# Nanobody recognition of a CapF C-terminal domain protein

The nanobody covered a surface of strands, loops and a short helix on a Bacteroidota protein containing the C-terminal domain of capsular polysaccharide assembling protein CapF. That surface combined exposed backbone around a glycine pair with hydrophobic patches, an acidic loop and an acidic tail.

Target sequence: MKITPLDSFSRDDRGYISEYTHERTGQHLIVFSKAGAVRGGHYHKGLSPSKDPEITILLSGTCTFTWRLAGELDSQSAQVVAPARVEVPPGVWHALYADTDTSFIEMNSLDEHVADTFYEE

Starting nanobody: QVQLVESGGGLVQAGGSLRLSCAASGFTGEVWRMEWYRQAPGKEREGVAAVTRSGHGTRYADSVKGRFTISRDNAKNTVYLQMNSLKPEDTAVYYCNVENQLDGFNVDIYWGQGTQVTVSA

Folding the sequences together gives this model.
């Protein structure tokens, strides 16, 4: 689990401007979550290269990432403030709690996500 | 409307037993993982036990292994915690937690209100 804040070129009363590295081609997901929404609750096995690791660019808002090794009892949490890059390795159960309204890009297609999403058995 | 109803807490002497229940209702998805957490005064909330949808994937905190048993009844969407050989250090508010998977992207995670367990010397 790797969380990297993205430097802002500009930050003032209007908001911020930041860059992120475009590392993957093809389709990416755009996700908007209202405050209180929870995404994830699963893990990936790295069957797709886009899930080894999963890359999320948090564009706006603040969220709490909660994660554990799949099958384990105890979780870790960290608050992530936009703009930020989050990397999730295979085998890591994770959930994204929207503390505010949030938006993010996930660098994988819908099909790649569906084909490589698993639940603790 | 989603509800978690916890019961079975109370006052018991050291060496005694209690059985906690948490009945979950109003879900539209799959209840994959059900858990018990506890929080003693002045301490952080800690995981006690977890059970997967099958009922066979169980995890326990080291402090309760061999004394506590988690189980679930999927027909009733109810999780149980059988607590045997209780010790004063088991004194805490016990919370149930439910992971309700809606689809491959979305999870709802619910917490019960808590039930007090007090173990007297």
């Amino acid at each position: 689990m790797k969380i990297t804040p993205l430097d802002s070129f500009s930050r003032d009363d209007r908001g911020y401007i930041s860059e992120y590295t475009h590392e993957r081609t093809g389709q990416h997901l755009i996700v908007f979550s209202k405050a209180g929404a929870v995404r994830g609750g699963h893990y990936h096995k790295g069957l797709s290269p886009s899930k080894d690791p999963e890359i999320t660019i948090l564009l706006s808002g603040t969220c709490t990432f909660t994660w554990r090794l799949a099958g384990e009892l105890d979780s870790q949490s960290a608050q992530v403030v936009a703009p930020a890059r989050v990397e999730v390795p295979p085998g890591v159960w994770h959930a994204l709690y929207a503390d505010t309204d949030t938006s993010f890009i996930e660098m994988n297609s819908l099909d790649e996500h569906v084909a490589d999403t698993f639940y603790e058995e | 409307q989603v509800q978690l109803v916890e019961s079975g807490g109370g006052l018991v002497q050291a060496g005694g037993s209690l059985r906690l229940s948490c009945a979950a209702s109003g879900f539209t998805g799959e209840v994959w993982r059900m858990e018990w957490y506890r929080q003693a005064p002045g301490k952080e909330r800690e995981g006690v036990a977890a059970v997967t949808r099958s009922g066979h994937g169980t995890r326990y905190a080291d402090s309760v292994k061999g004394r506590f048993t988690i189980s679930r009844d999927n027909a009733k969407n109810t999780v149980y915690l059988q607590m045997n050989s209780l010790k004063p250090e088991d004194t805490a508010v016990y919370y149930c937690n439910v992971e309700n998977q809606l689809d491959g992207f979305n999870v709802d995670i619910y917490w019960g209100q808590g039930t007090q367990v007090t173990v007297s010397a």

All structures, and the direction of every change in binding, came from computation and were not tested experimentally. Residues are numbered sequentially along each chain, without an antibody numbering scheme. Each variant was made from the parent sequence, meaning the best design up to that point.

At the outset, the binder's CDR3 lay along the target's Val38 to His42 and reached the helix bearing His113. Salt bridges joined binder Arg33, Arg59 and Glu99 to target Glu120, Glu72 and Arg68, respectively.

## The framework edge and CDR3

The G47W/A49Y/D103T variant was expected to be a much weaker binder. Framework Gly47 and Ala49 had only grazed the target's Leu73, while binder Asp103 hydrogen-bonded through its backbone to target Tyr119. The aromatic replacements may have crowded the framework, but the variant could not be placed reliably and no mutation was isolated.

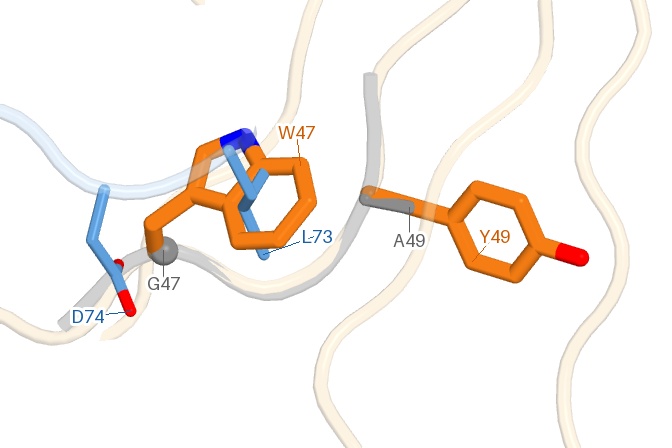
G47W/A49Y is laid onto the parent's pose beside target Leu73 and Asp74, with old side chains gray, new ones orange and target residues blue. Here and below, any dashes link polar atoms that lie close in one sampled model; some don't hold up in repeat predictions, and the text doesn't count them.

With V107F, predicted affinity was much lower. Binder Val107 had paired backbone to backbone with target Val38 and rested against Gly40 and Gly41. No dependable complex emerged, suggesting that a phenyl ring fitted poorly where a compact, strand-favoring valine had lain.

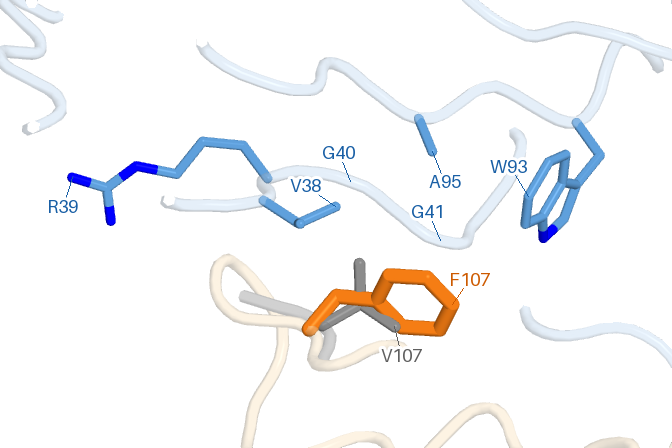
V107F is shown with target Val38 to Gly41, Trp93 and Ala95.

G104D/F105G/V107I came out far behind in the prediction. The backbone of binder Gly104 had bonded to target His42 and His113, while Phe105 lay against the target helix at Leu110 and His113. Removing that ring plausibly cost hydrophobic contact, although the accompanying mutations and an uncertain pose left the cause open.

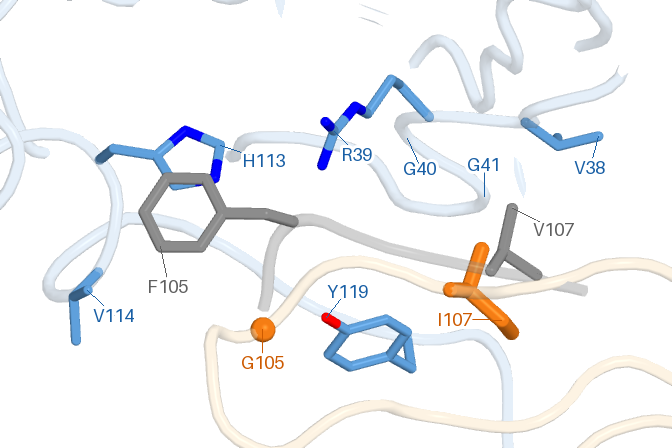
V107I and F105G appear with target Val38 to Gly41, His113 and Val114.

For G47E/A49S/G104S, predicted binding was much weaker. Binder Gly47 had sat near target Asp74, so glutamate may have introduced repulsion, and serine may have disturbed the backbone bonds at 104. Without a trustworthy pose, neither explanation could be checked.

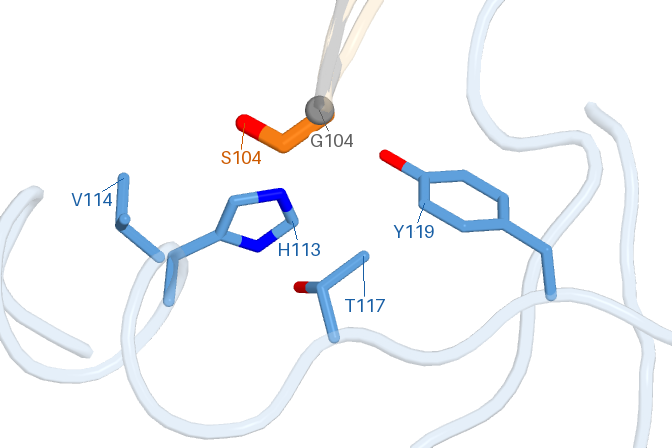
G104S is shown near target His113, Val114, Thr117 and Tyr119.

## The acidic tail and the helix

T52K was expected to reduce affinity greatly. Like threonine, the CDR2 lysine touched target Glu121, but it formed no salt bridge. Elsewhere, binder Arg33, Gln101 and Ile109 lost their packing against target Arg68, Gly41 and Tyr97, respectively. The longer side chain apparently unsettled the interface despite its complementary charge.

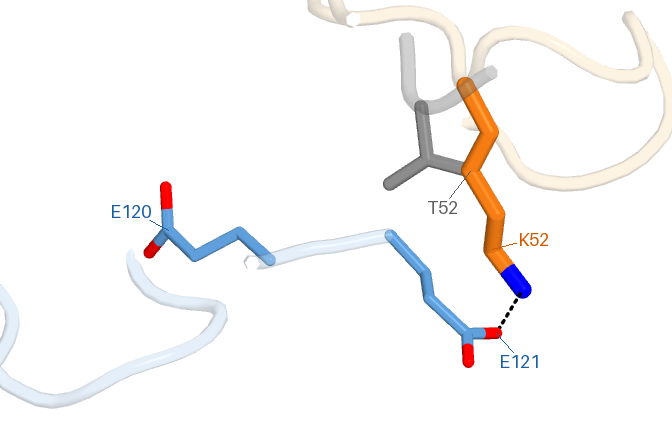
T52K is shown beside target Glu120 and Glu121.

G104P was expected to enhance affinity, and it entered the parent sequence. Proline kept the backbone bonds to target His42 and His113 and added contact with Val114. Binder Gln101 switched its hydrogen bond from the backbone of target Gly41 to Gly40, while binder Asp103 lost its bond to Tyr119. Proline's nonpolar ring and restricted backbone may both have helped seat the loop.

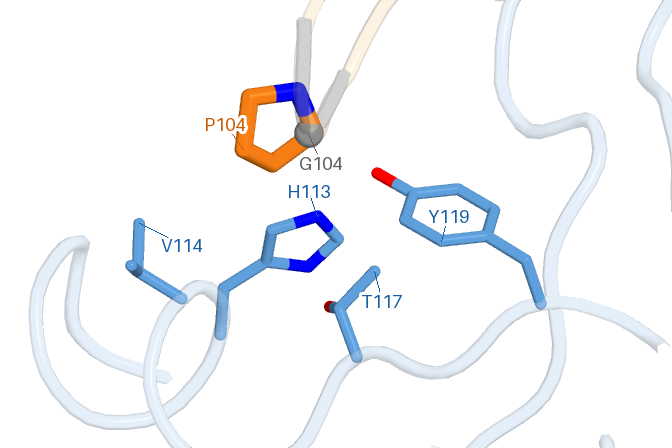
G104P appears with target His113, Val114, Thr117 and Tyr119.

## CDR3 along the glycine pair

The V48M/A49Y/V107E variant fell far behind the new parent in the prediction. Framework Val48 and Ala49 had made only marginal contact with target Leu73, whereas Val107 fitted against target Val38 and the glycine pair. The pose was unresolved, but burying a carboxylate there would probably be costly.

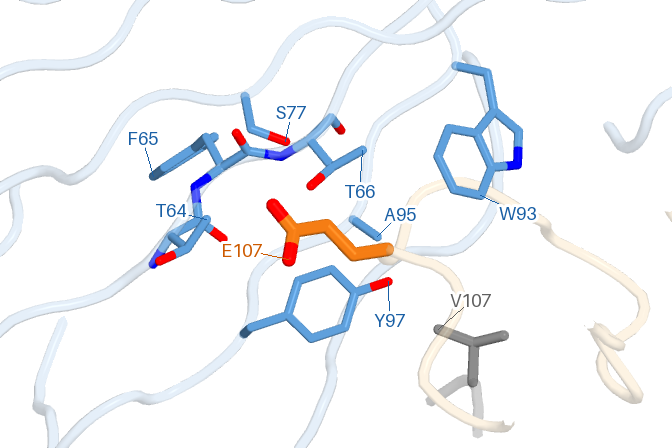
V107E is laid onto the parent's pose with target residues including Thr66, Trp93, Ala95 and Tyr97.

Predicted affinity for V48P/T52V/F105L was much lower. Binder Thr52 had hydrogen-bonded to the backbone of target Glu121, and Phe105 had contacted target Leu29, Leu110 and His113. Valine lacks the hydroxyl, leucine offers less surface, and proline can distort a framework strand. Any of these could explain why no convincing complex formed.

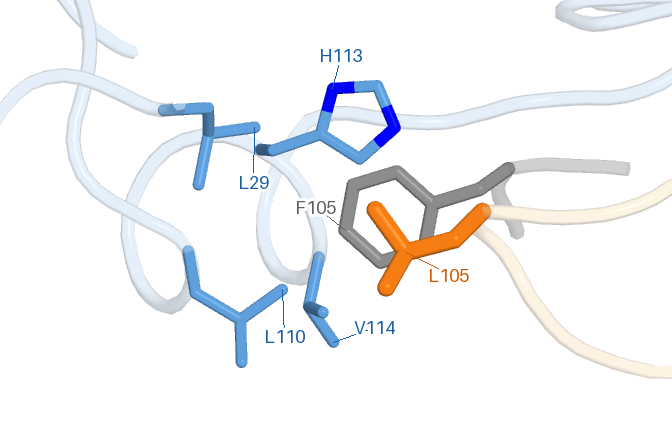
F105L is shown among target Leu29, Leu110, His113 and Val114.

N106Y was expected to make a much weaker binder. Binder Asn106 had hydrogen-bonded to target Arg39, and the variant found no reliable placement. Tyrosine can also form hydrogen bonds, but its hydroxyl probably lay too far out to substitute.

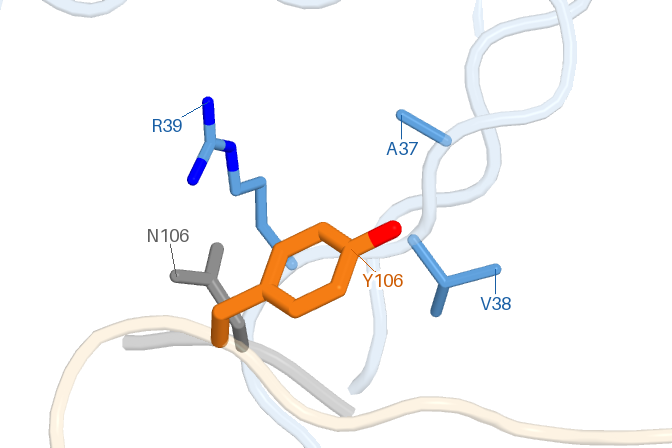
N106Y appears beside target Ala37, Val38 and Arg39.

With N106I, predicted binding was far weaker. Isoleucine is closer to asparagine in size, but its side chain cannot bond to target Arg39, and the pose was again uncertain. Together, the two replacements suggested a need for a short polar side chain.

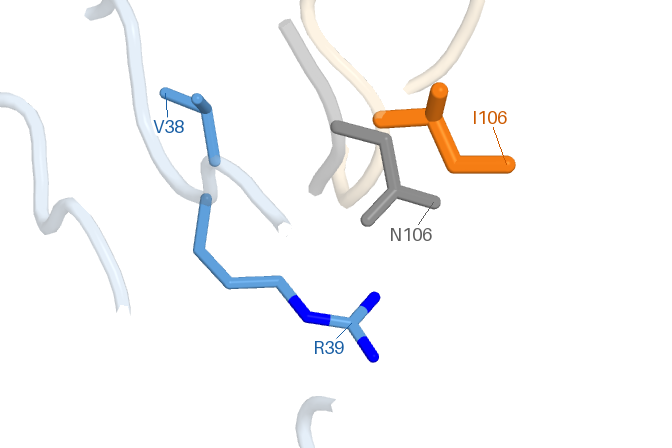
N106I is shown with target Val38 and Arg39.

D103E was expected to reduce affinity sharply. In this parent, binder Asp103 only brushed target Tyr119, yet adding one methylene left the complex poorly defined. The contacts did not explain the loss.

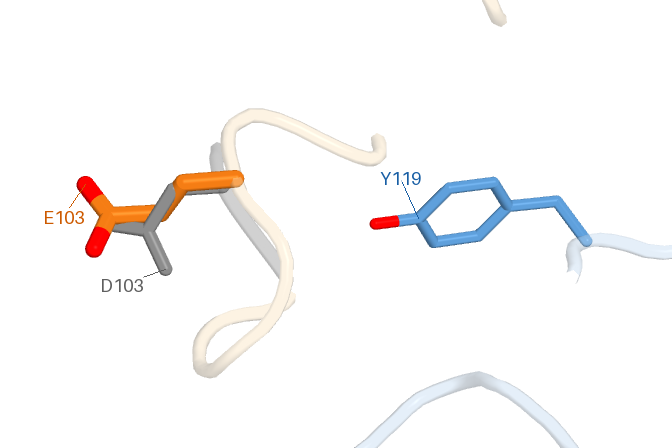
D103E is shown next to target Tyr119.

## CDR2 and the Leu73 loop

A50F came out ahead in the prediction and was carried forward with Pro104. Binder Ala50 had scarcely reached target Leu73, whereas phenylalanine lay against both Gly71 and Leu73. The ring probably filled spare room and covered a hydrophobic spot within this acidic loop.

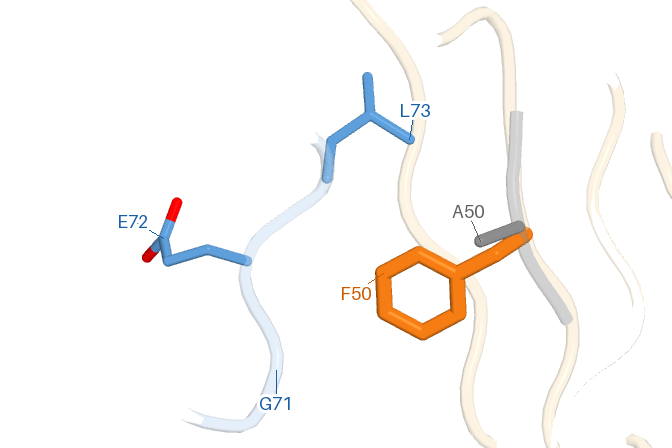
A50F appears with target Gly71, Glu72 and Leu73.

## The CDR3 tip and its flanks

For D103E/P104F/F105Y, predicted affinity was much lower. Binder Glu103 made no persistent contact, and the new phenylalanine at 104 touched target Val114 but lacked the backbone bonds to His42 and His113. Tyr105 gained contacts with the target's Arg39, Phe104 and Glu106, hydrogen-bonding to the last, but left Leu110. Binder Gln101 also lost its hold on the glycine pair. The new contacts apparently could not repay these losses, and D103E had already fared badly alone.

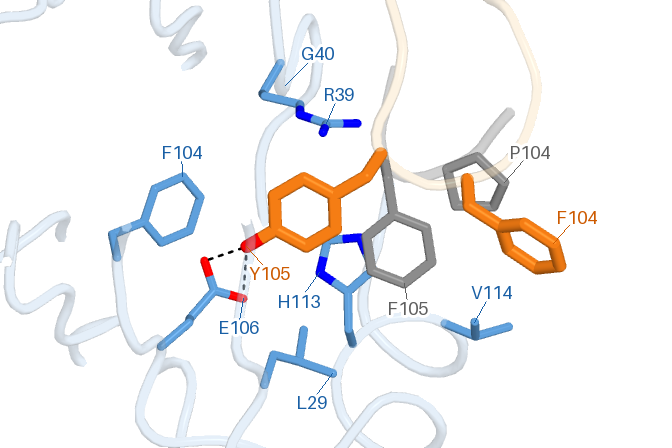
F105Y and P104F are shown with target residues including Leu29, Arg39, Glu106, His113 and Val114.

E46R/Q101N/P104D was expected to be a stronger binder and became the parent sequence. Binder Asp104 kept the backbone bonds to both target histidines, touched Thr117 and hydrogen-bonded to Tyr119. Asn101 bonded to the backbone of target Gly41 instead of Gly40 and stayed against Tyr119, while Phe105 lost contact with target Leu29. Arg46, like the glutamate before it, hardly met target Asp74, though the charge reversal may have helped at a distance. No single mutation could be credited, but the result suggested that Asp104 alone had not caused the earlier G104D/F105G/V107I loss.

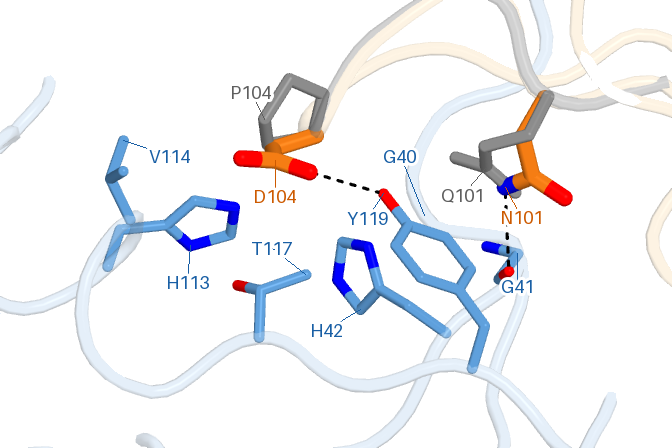
P104D and Q101N appear with target Gly40 to His42, His113, Thr117 and Tyr119.

F50I/F105L/I109V gave much weaker predicted binding. Binder Phe50 had covered target Gly71 and Leu73, Phe105 the target helix, and Ile109 target Trp93. Each replacement was smaller, so diminished hydrophobic contact was a plausible cause, although no reliable pose was available to show it.

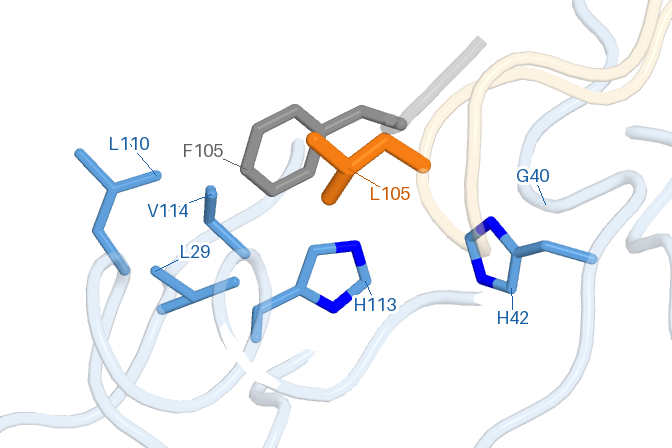
F105L is laid onto the parent's pose near target Leu29, Gly40, His42, Leu110, His113 and Val114.

## The whole interface

The best design carried E46R/A50F/Q101N/G104D relative to the start, and its predicted affinity was much higher.

Final nanobody: QVQLVESGGGLVQAGGSLRLSCAASGFTGEVWRMEWYRQAPGKERRGVAFVTRSGHGTRYADSVKGRFTISRDNAKNTVYLQMNSLKPEDTAVYYCNVENNLDDFNVDIYWGQGTQVTVSA

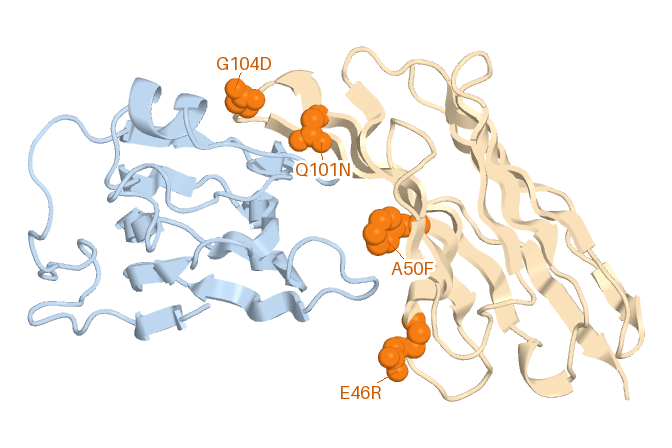
The final complex shows the target in pale blue and the binder in pale orange, with side chains that differ from the start as orange spheres.

The predictions favored a CDR3 whose backbone bonded to target Val38, Gly40, His42 and His113. Its preferred side chains were phenylalanine at 105 against the helix, short polar asparagine at 106 beside target Arg39, and compact valine at 107. Position 104 suited proline or, together with Asn101 and Arg46, aspartate, both of which preserved the bonds to the histidines. Binder Phe50 added hydrophobic contact at target Leu73, while Arg33, Arg59 and Glu99, never varied, retained their salt bridges.

The predictions disfavored lysine at binder position 52, glutamate at 103, tyrosine or isoleucine at 106, and phenylalanine at 107. Replacing Phe105, putting a charge at 107 or altering framework positions 47 to 49 also looked unfavorable, though those mutations were tried only in combinations.